User: The target is methylated-DNA--protein-cysteine methyltransferase from Methanococcoides.

Target sequence: MYYDLIRTKLGTVLVAGDSEGLKVLNIQGGKRKYTIPSDWEQNRAFFKEVGEQLNQYLEGELKEFDVELSPEGSDFQKAVWDALTKIPYGKTVSYGAVAEMIGKPKAARAVGLANSLNPIQIIIPCHRVVSSSGKLAGYAGGLDVMMELLELEGIKTKDNGSGKFSI

Starting minibinder: MIFKFSEFLIEILIEEFEGGDEELEELAMLMIDFNFSVEVSSLMNPEKAQEEFLEFLKERSEKSYELFKRILKRINQ

In silico complex, binder last:
């Protein structure tokens, strides 16, 4: 497994993957803590194109990633993450809509949990999933990062007080 | 990387275990909050993840804590 630490305007981003594709993108300053396994090898050149696209996206210059993805997880998790990749830039959907996309319309809460376990933040756009009322439930990078990504994509967010936010 | 405790939580939500709709909703939201808050290395160890999740629930919602304990008893029969 290769990895690199990429500096971005969101802070340091951990990327990891191999010849099958990208497996991890984690914003290291966020809620979810990621300790790099000792058997991973740092390889900056391997992630040059991922890093360039990530920074172009964050500057508003790129709307679609061209990156081979190979996330690890259960069949259900991979179905959810694949459905997330189909949500267009600048659009949001509900957890229930994702559940319908994967043919499991009663599984919106399980979709929410799988969404929270997204190993490839930003590129698998879990920030584009909100409640049916537009509430922001959570994001691995933190709600401030989630709001920044949504606003970058042209979606206004609202502060409802007490740490609650919506679109 | 496969998180066995997190898969177990997903299976609970898919199977729609008994409880009030509101009680299951709160538990599901706390499962999501937990996964955003916990260290990735803890998620890799299912026994440690379960212990941490029980503590997380106890701090935040006695109803969700008791509901989750009832679910654990049912599954372990």
């Amino acid at each position: 497994m290769y990895y690199d630490l990429i500096r971005t305007k969101l802070g340091t981003v951990l990327v990891a993957g191999d010849s099958e594709g990208l497996k991890v993108l984690n914003i290291q300053g966020g809620k979810r803590k990621y300790t790099i396994p000792s058997d991973w090898e740092q390889n900056r050149a391997f992630f040059k194109e991922v890093g360039e696209q990530l920074n172009q996206y964050l500057e508003g210059e790129l709307k679609e990633f061209d990156v081979e993805l190979s996330p690890e997880g259960s069949d259900f998790q991979k179905a959810v993450w694949d459905a997330l990749t189909k949500i267009p830039y600048g659009k949001t959907v509900s957890y229930g809509a994702v559940a319908e996309m994967i043919g499991k319309p009663k599984a919106a809460r399980a979709v929410g949990l799988a969404n929270s376990l997204n190993p490839i933040q930003i590129i698998i756009p879990c920030h584009r999933v909100v409640s049916s009322s537009g509430k922001l439930a959570g994001y691995a990078g933190g709600l401030d990062v989630m709001m920044e990504l949504l606003e970058l994509e042209g979606i206004k967010t609202k502060d409802n007080g007490s740490g609650k936010f919506s679109i | 990387m496969i998180f066995k405790f997190s898969e177990f939580l997903i299976e609970i939500l898919i199977e729609e275990f008994e409880g009030g709709d509101e009680e299951l909703e709160e538990l599901a939201m706390l499962m999501i909050d937990f996964n955003f808050s916990v260290e990735v290395s803890s998620l890799m160890n299912p026994e440690k993840a379960q212990e941490e999740f029980l503590e997380f629930l106890k701090e935040r919602s006695e109803k969700s804590y008791e509901l989750f304990k009832r679910i654990l008893k049912r599954i372990n029969q």

All structures and outcomes here are computed rather than measured, with each effect drawn from a comparison of predicted interfaces.

With the starting design as the template, the best design so far, what does binder Phe36 to His do?

Advisor: Predicted affinity falls sharply. Phe36, in the binder's second helix, rests against target Lys31, Ser116, Gly138, Tyr139 and Ala140, and shares a backbone hydrogen bond with Arg32. The variant cannot be placed reliably on the target, so its contacts are unknown. In this template, the smaller, more polar ring may give up packing that the interface cannot spare.

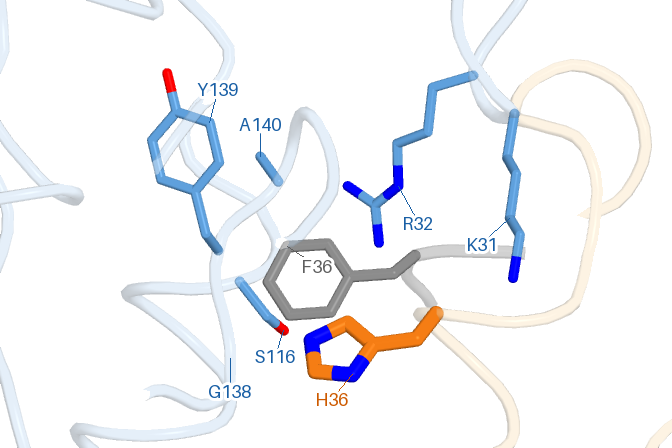
Binder Phe36 to His, with the old side chain gray, the new one orange and target residues, including Ser116 and Tyr139, blue. The close-ups each come from a single predicted structure, whose polar contacts are dashed; some don't hold up in repeat predictions, and the text doesn't count them.

User: What about Leu13 to Arg, Ala28 to Gly and Asn35 to Gly together?

Advisor: The calculation strongly disfavors them. In the template, binder Leu13 meets target Arg109, Ala110 and Leu113, while binder Ala28 and Asn35 touch target Arg109 and Leu117, respectively. No dependable complex emerges for the variant. The new arginine may repel Arg109, and the glycines may loosen the second helix.

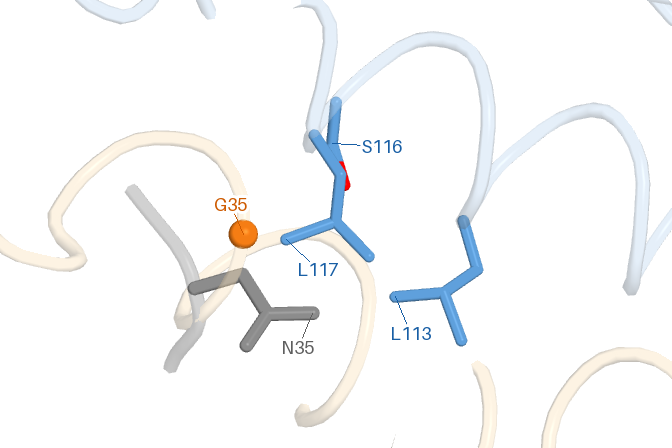
Binder Asn35 to Gly beside target Leu113, Ser116 and Leu117.

User: And Ser6 to Val with Ile14 to Trp?

Advisor: This pair is predicted to be very damaging. Both sit in the binder's first helix, Ser6 against target Leu117 and Ile14 against target Phe76 and Ala110. The variant's placement is uncertain. Tryptophan could be too bulky, and valine is a poor helix former, but neither replacement can be singled out.

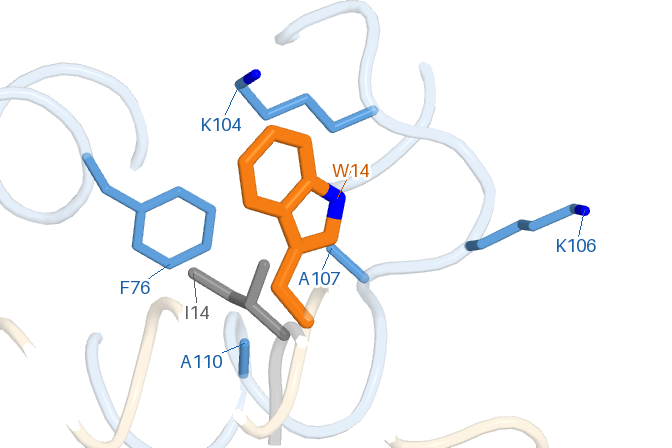
Binder Ile14 to Trp near target Phe76, Lys106 and Ala110.

User: How does Leu13 to Phe fare alone?

Advisor: Predicted affinity drops steeply. The leucine fits against target Arg109, Ala110 and Leu113, and with phenylalanine the binder finds no clear position. Both side chains are hydrophobic, which suggests that shape matters here and that a rigid ring fits poorly against the target helix.

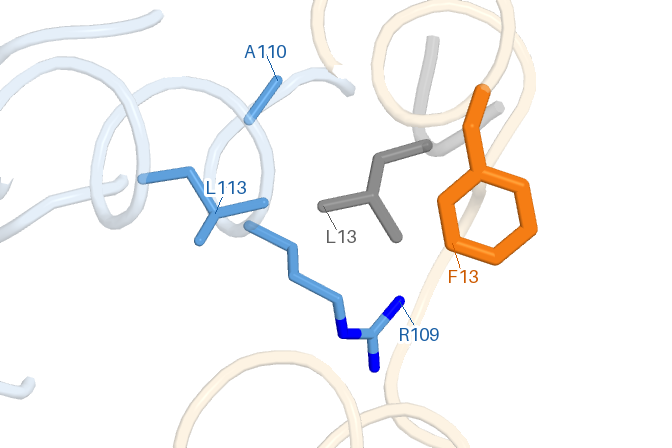
Binder Leu13 to Phe with target Arg109, Ala110 and Leu113.

User: What happens with Ile10 to Leu and Phe36 to Tyr?

Advisor: The variant is disfavored by the calculation. Binder Ile10 nestles among target Phe76, Gln77, Leu113 and Ala114, and leucine branches at a different point. Tyrosine adds a hydroxyl to the ring that lies by the target's Tyr139 loop. Either could disturb a close fit, though the new contacts cannot be trusted.

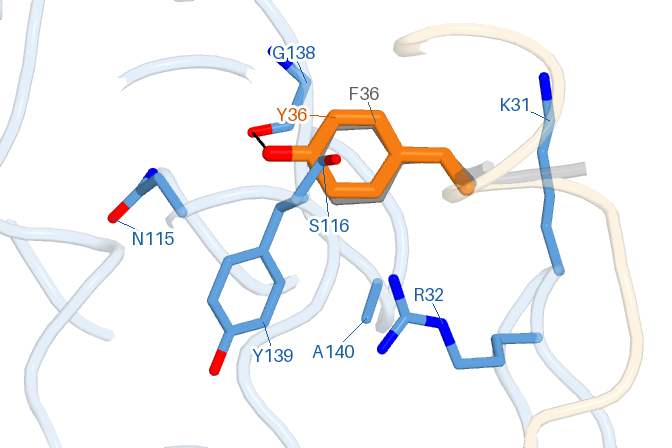
Binder Phe36 to Tyr near target Lys31, Ser116 and Tyr139.

User: And Ile10 to Val with Asn35 to Trp?

Advisor: Predicted affinity falls, and the binding arrangement is unresolved. Valine offers one carbon less to the patch around target Phe76 and Leu113, while tryptophan puts a large ring where asparagine meets target Leu117. Lost packing and crowding are both plausible causes.

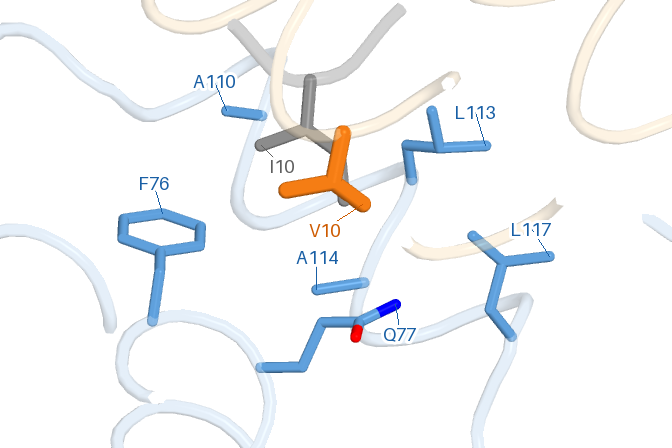
Binder Ile10 to Val among target Phe76, Gln77, Leu113 and Ala114.

User: What does Leu13 to Thr do?

Advisor: It is predicted to be damaging. There is no reliable complex to inspect, but the shorter, more polar threonine probably covers target Ala110 and Leu113 less well. Taken with the phenylalanine result, this points to a need for leucine's size and shape as well as its hydrophobicity.

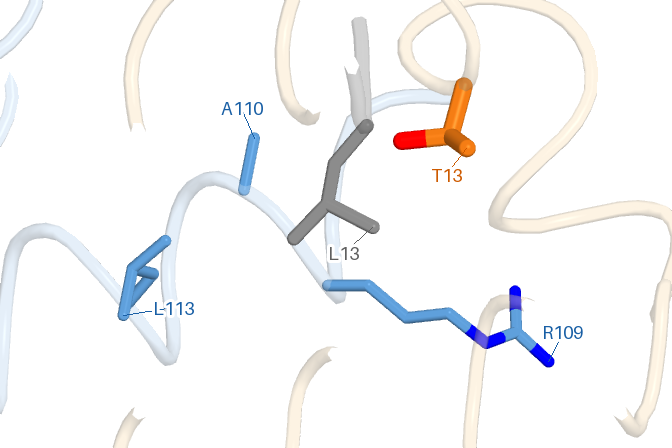
Binder Leu13 to Thr, overlaid on the template's pose, with target Arg109, Ala110 and Leu113.

User: How about Asp33 to Glu?

Advisor: It is predicted to be tolerated, with essentially no change, so the template stays. Neither side chain makes lasting contact with the target from this spot in the second helix. Adding a carbon while keeping the charge presumably matters little there.

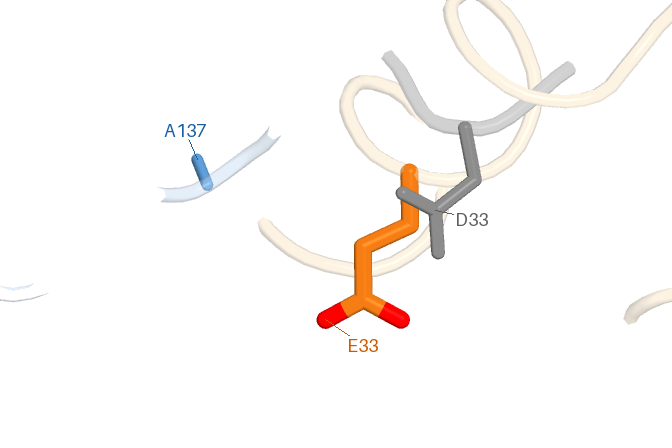
Binder Asp33 to Glu, shown with target Ala137.

User: What of Met1 to Leu, Leu9 to Lys and Ala28 to Leu?

Advisor: Together they bring a large fall in predicted affinity. Binder Met1 lies against target Tyr34 and Trp40, its backbone hydrogen bonding to Glu72. Binder Leu9 grazes target Leu113, and binder Ala28 abuts target Arg109. With no credible placement for the variant, charge near Leu113 and bulk near Arg109 remain only possible explanations.

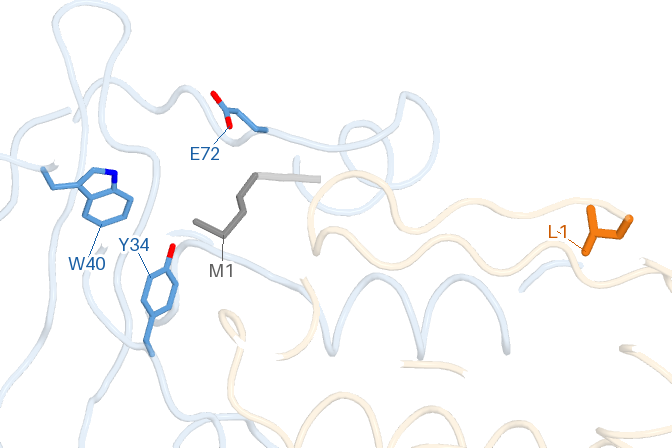
Binder Met1 to Leu, overlaid on the template's pose, with target Tyr34, Trp40 and Glu72.

User: And Ser6 to Glu with Leu9 to Lys?

Advisor: These are heavily disfavored by the calculation, which leaves the binder's position in doubt. The original residues face target Leu117 and, glancingly, Leu113. Charged groups are costly to pull out of water, so they may be ill suited to covering these leucines.

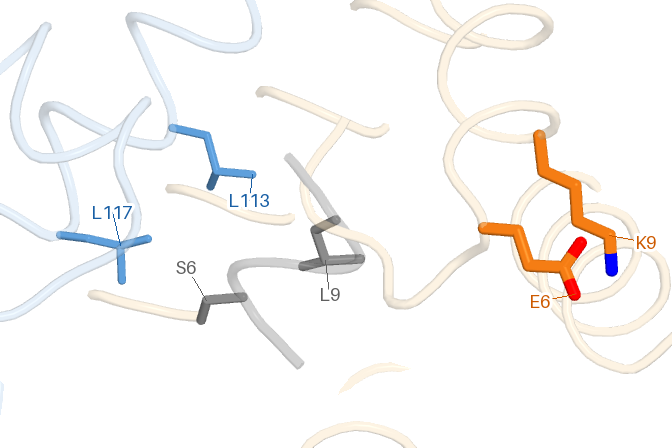
Binder Ser6 to Glu and Leu9 to Lys, overlaid on the template's pose, with target Leu113 and Leu117.

User: What does Asn35 to Val do?

Advisor: Predicted affinity rises sharply, and this variant becomes the template. The asparagine touches target Leu117; valine keeps that contact and also reaches Leu113. A compact hydrocarbon probably suits these leucines better than a polar amide does. Glycine and tryptophan at this position come with other replacements, so their own effects are unclear.

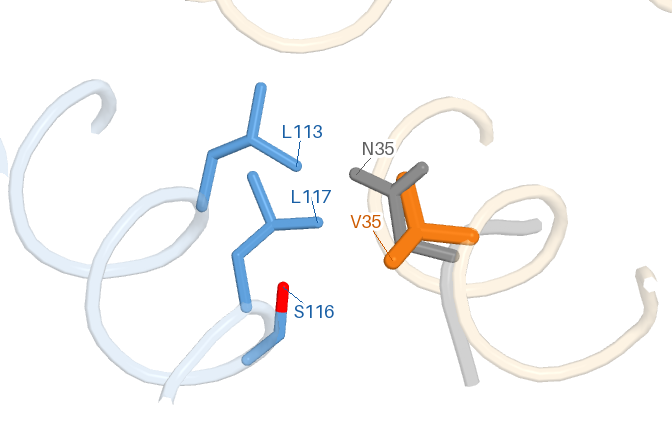
Binder Asn35 to Val beside target Leu113, Ser116 and Leu117.

User: On that template, what about Glu7 to Tyr, Ile14 to Lys and Glu39 to Ser?

Advisor: The set is predicted to be severely damaging. Binder Glu7 contacts target Ser74, binder Ile14 covers target Phe76 and Ala110, and binder Glu39 leans on target Lys33 while hydrogen bonding to Thr35. The variant has no well-defined complex. Lysine may bring charge into a nonpolar patch, and serine may be too short to reach Thr35.

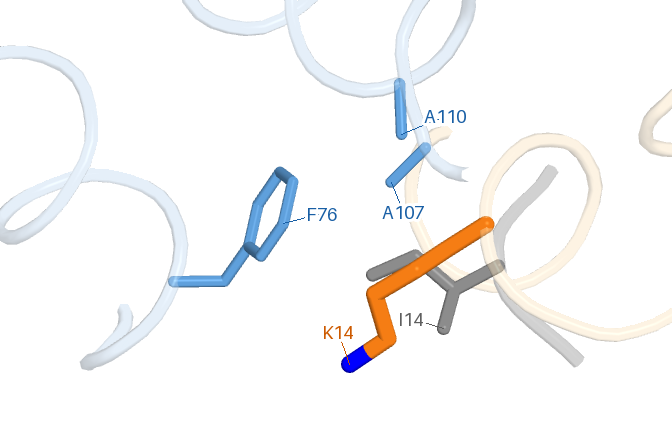
Binder Ile14 to Lys near target Phe76, Ala107 and Ala110.

User: And Leu13 to Asp, Phe36 to Tyr and Val40 to Tyr?

Advisor: Predicted affinity falls a long way. Besides altering the contacts at binder positions 13 and 36, this enlarges Val40, which sits in the third helix against target Arg32 and Tyr34. The new geometry is uncertain. Aspartate might pair with target Arg109, but it would give up leucine's nonpolar surface, and either tyrosine could add crowding.

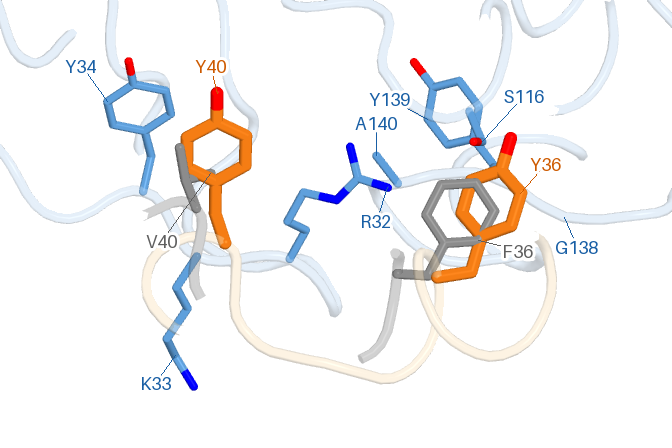
Binder Phe36 to Tyr and Val40 to Tyr with target Arg32, Tyr34, Ser116 and Tyr139.

User: How does Met31 to Phe fare?

Advisor: The calculation disfavors it strongly. Binder Met31 reaches from the second helix to target Leu113, and no convincing arrangement is found with phenylalanine. A flexible chain can probably settle into a space that a broad ring cannot.

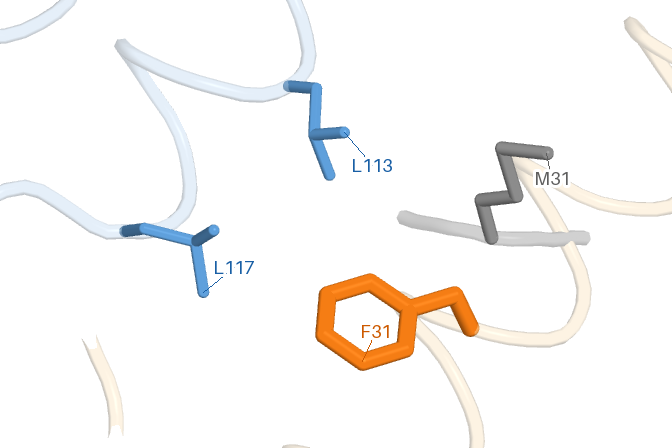
Binder Met31 to Phe beside target Leu113 and Leu117.

User: What happens with Met1 to Asn, Phe3 to Asp and Phe36 to His?

Advisor: The combination is predicted to be advantageous, and all three enter the template. Binder Asn1 keeps the backbone hydrogen bond to target Glu72 but loses methionine's contact with Trp40. Binder Asp3 skims target Leu117, as phenylalanine does, and now Arg32 too. Binder His36 retains the ring's packing and adds a hydrogen bond to the backbone of target Ser116. Elsewhere, binder Ile32 gains target Gly138, and binder Val35 loses target Leu113.

Histidine alone is strongly disfavored in the starting design, so its effect seems to depend on context. Val35 may steady the interface enough for the hydrogen bond to form, or the gain may come from the other two replacements.

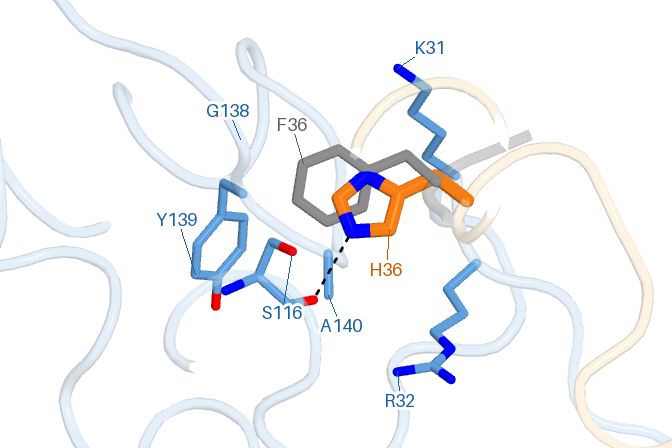
Binder Phe36 to His among target Lys31, Ser116, Gly138, Tyr139 and Ala140.

User: And Glu25 to Asp with Ser41 to Gln?

Advisor: Predicted affinity rises, and both are carried into the template. Binder Glu25 only brushes target Arg109 in the preceding template, whereas Asp25 forms a salt bridge with it. Binder Gln41 lightly touches target Pro37, where serine has no consistent partner. The shorter acid may position its charge better, though the two replacements are not tested separately.

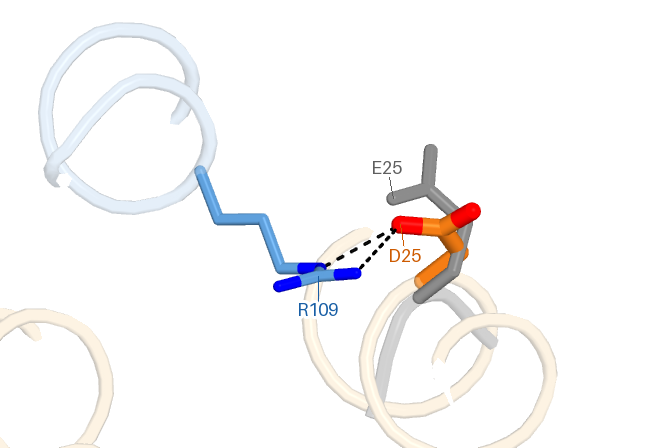
Binder Glu25 to Asp with target Arg109.

User: What does Ile32 to Val do?

Advisor: Predicted affinity is about level, so the template keeps isoleucine. Both side chains contact target Leu113, Ser116 and Gly138. Valine has the same branching next to the backbone, and isoleucine's extra carbon appears to add little.

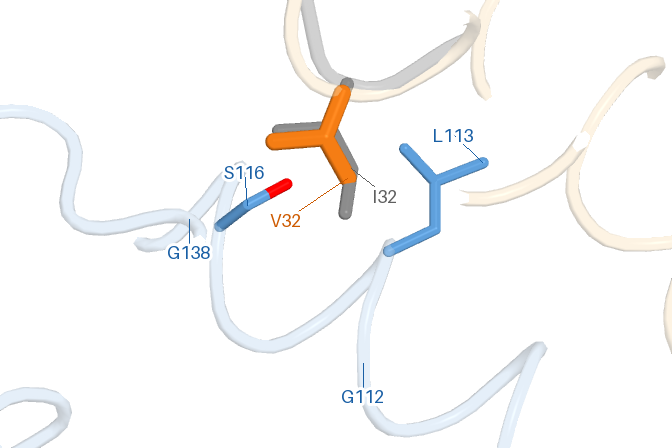
Binder Ile32 to Val near target Leu113, Ser116 and Gly138.

User: How about Asp25 to Gln with Ile32 to Met?

Advisor: This variant is disfavored by the calculation. At binder position 25, the salt bridge to target Arg109 becomes a hydrogen bond from a neutral amide. Binder Met32 still meets target Leu113 and Ser116 but trades Gly138 for Gly112. The lost charge pairing, the shifted packing or both could be responsible.

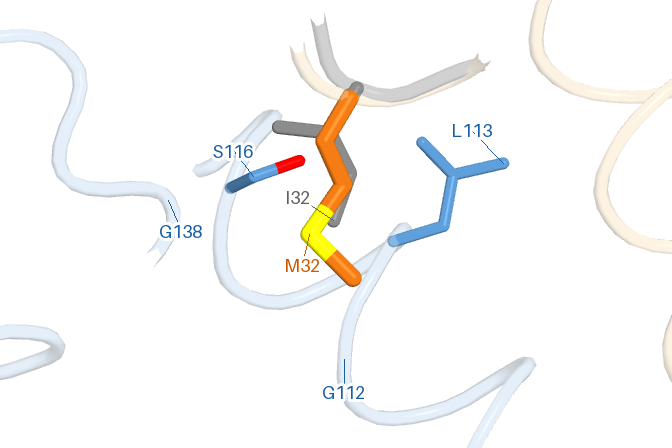
Binder Ile32 to Met near target Gly112, Leu113, Ser116 and Gly138.

User: Which design ranks highest overall, and what does this target want from a binder?

Advisor: The best carries Met1 to Asn, Phe3 to Asp, Glu25 to Asp, Asn35 to Val, Phe36 to His and Ser41 to Gln. Its predicted affinity is far above that of the start, and its interface is modelled with confidence.

Final sequence: NIDKFSEFLIEILIEEFEGGDEELDELAMLMIDFVHSVEVQSLMNPEKAQEEFLEFLKERSEKSYELFKRILKRINQ

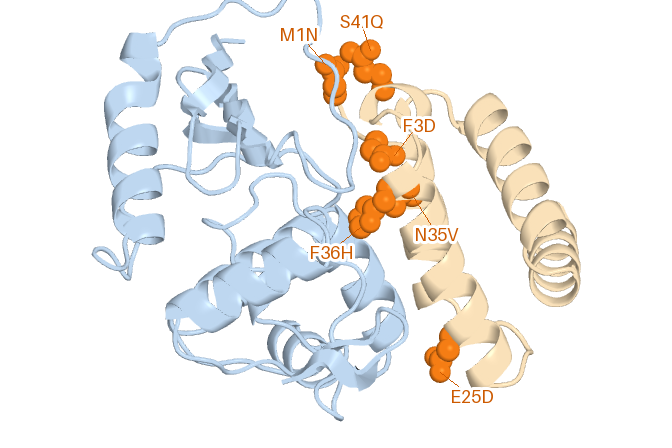
The whole final complex, with the target pale blue, the binder pale orange and side chains that differ from the start as orange spheres.

The predictions favor closely fitted aliphatic side chains over target Phe76 and the helix running from Arg109 to Leu117. Binder Ile10, Leu13, Ile14, Met31, Ile32 and Val35 supply them. Valine at 35 is the clearest single gain, position 13 prefers leucine to phenylalanine or threonine, and position 32 accepts isoleucine or valine.

Around that core, the favored design has a ring at binder position 36 against the target's Tyr139 loop, either phenylalanine or, in the final setting, histidine bonded to target Ser116. Binder Asp21 and Asp25 form salt bridges with target Arg109, binder Glu39 hydrogen bonds to target Thr35, and binder Val40 covers target Arg32 and Tyr34.

The calculations argue against phenylalanine at binder positions 13 and 31. Less directly, since the evidence comes from combined replacements, they also discourage charge at 6, 9, 13 and 14, extra bulk at 14 and 28, and tyrosine at 36.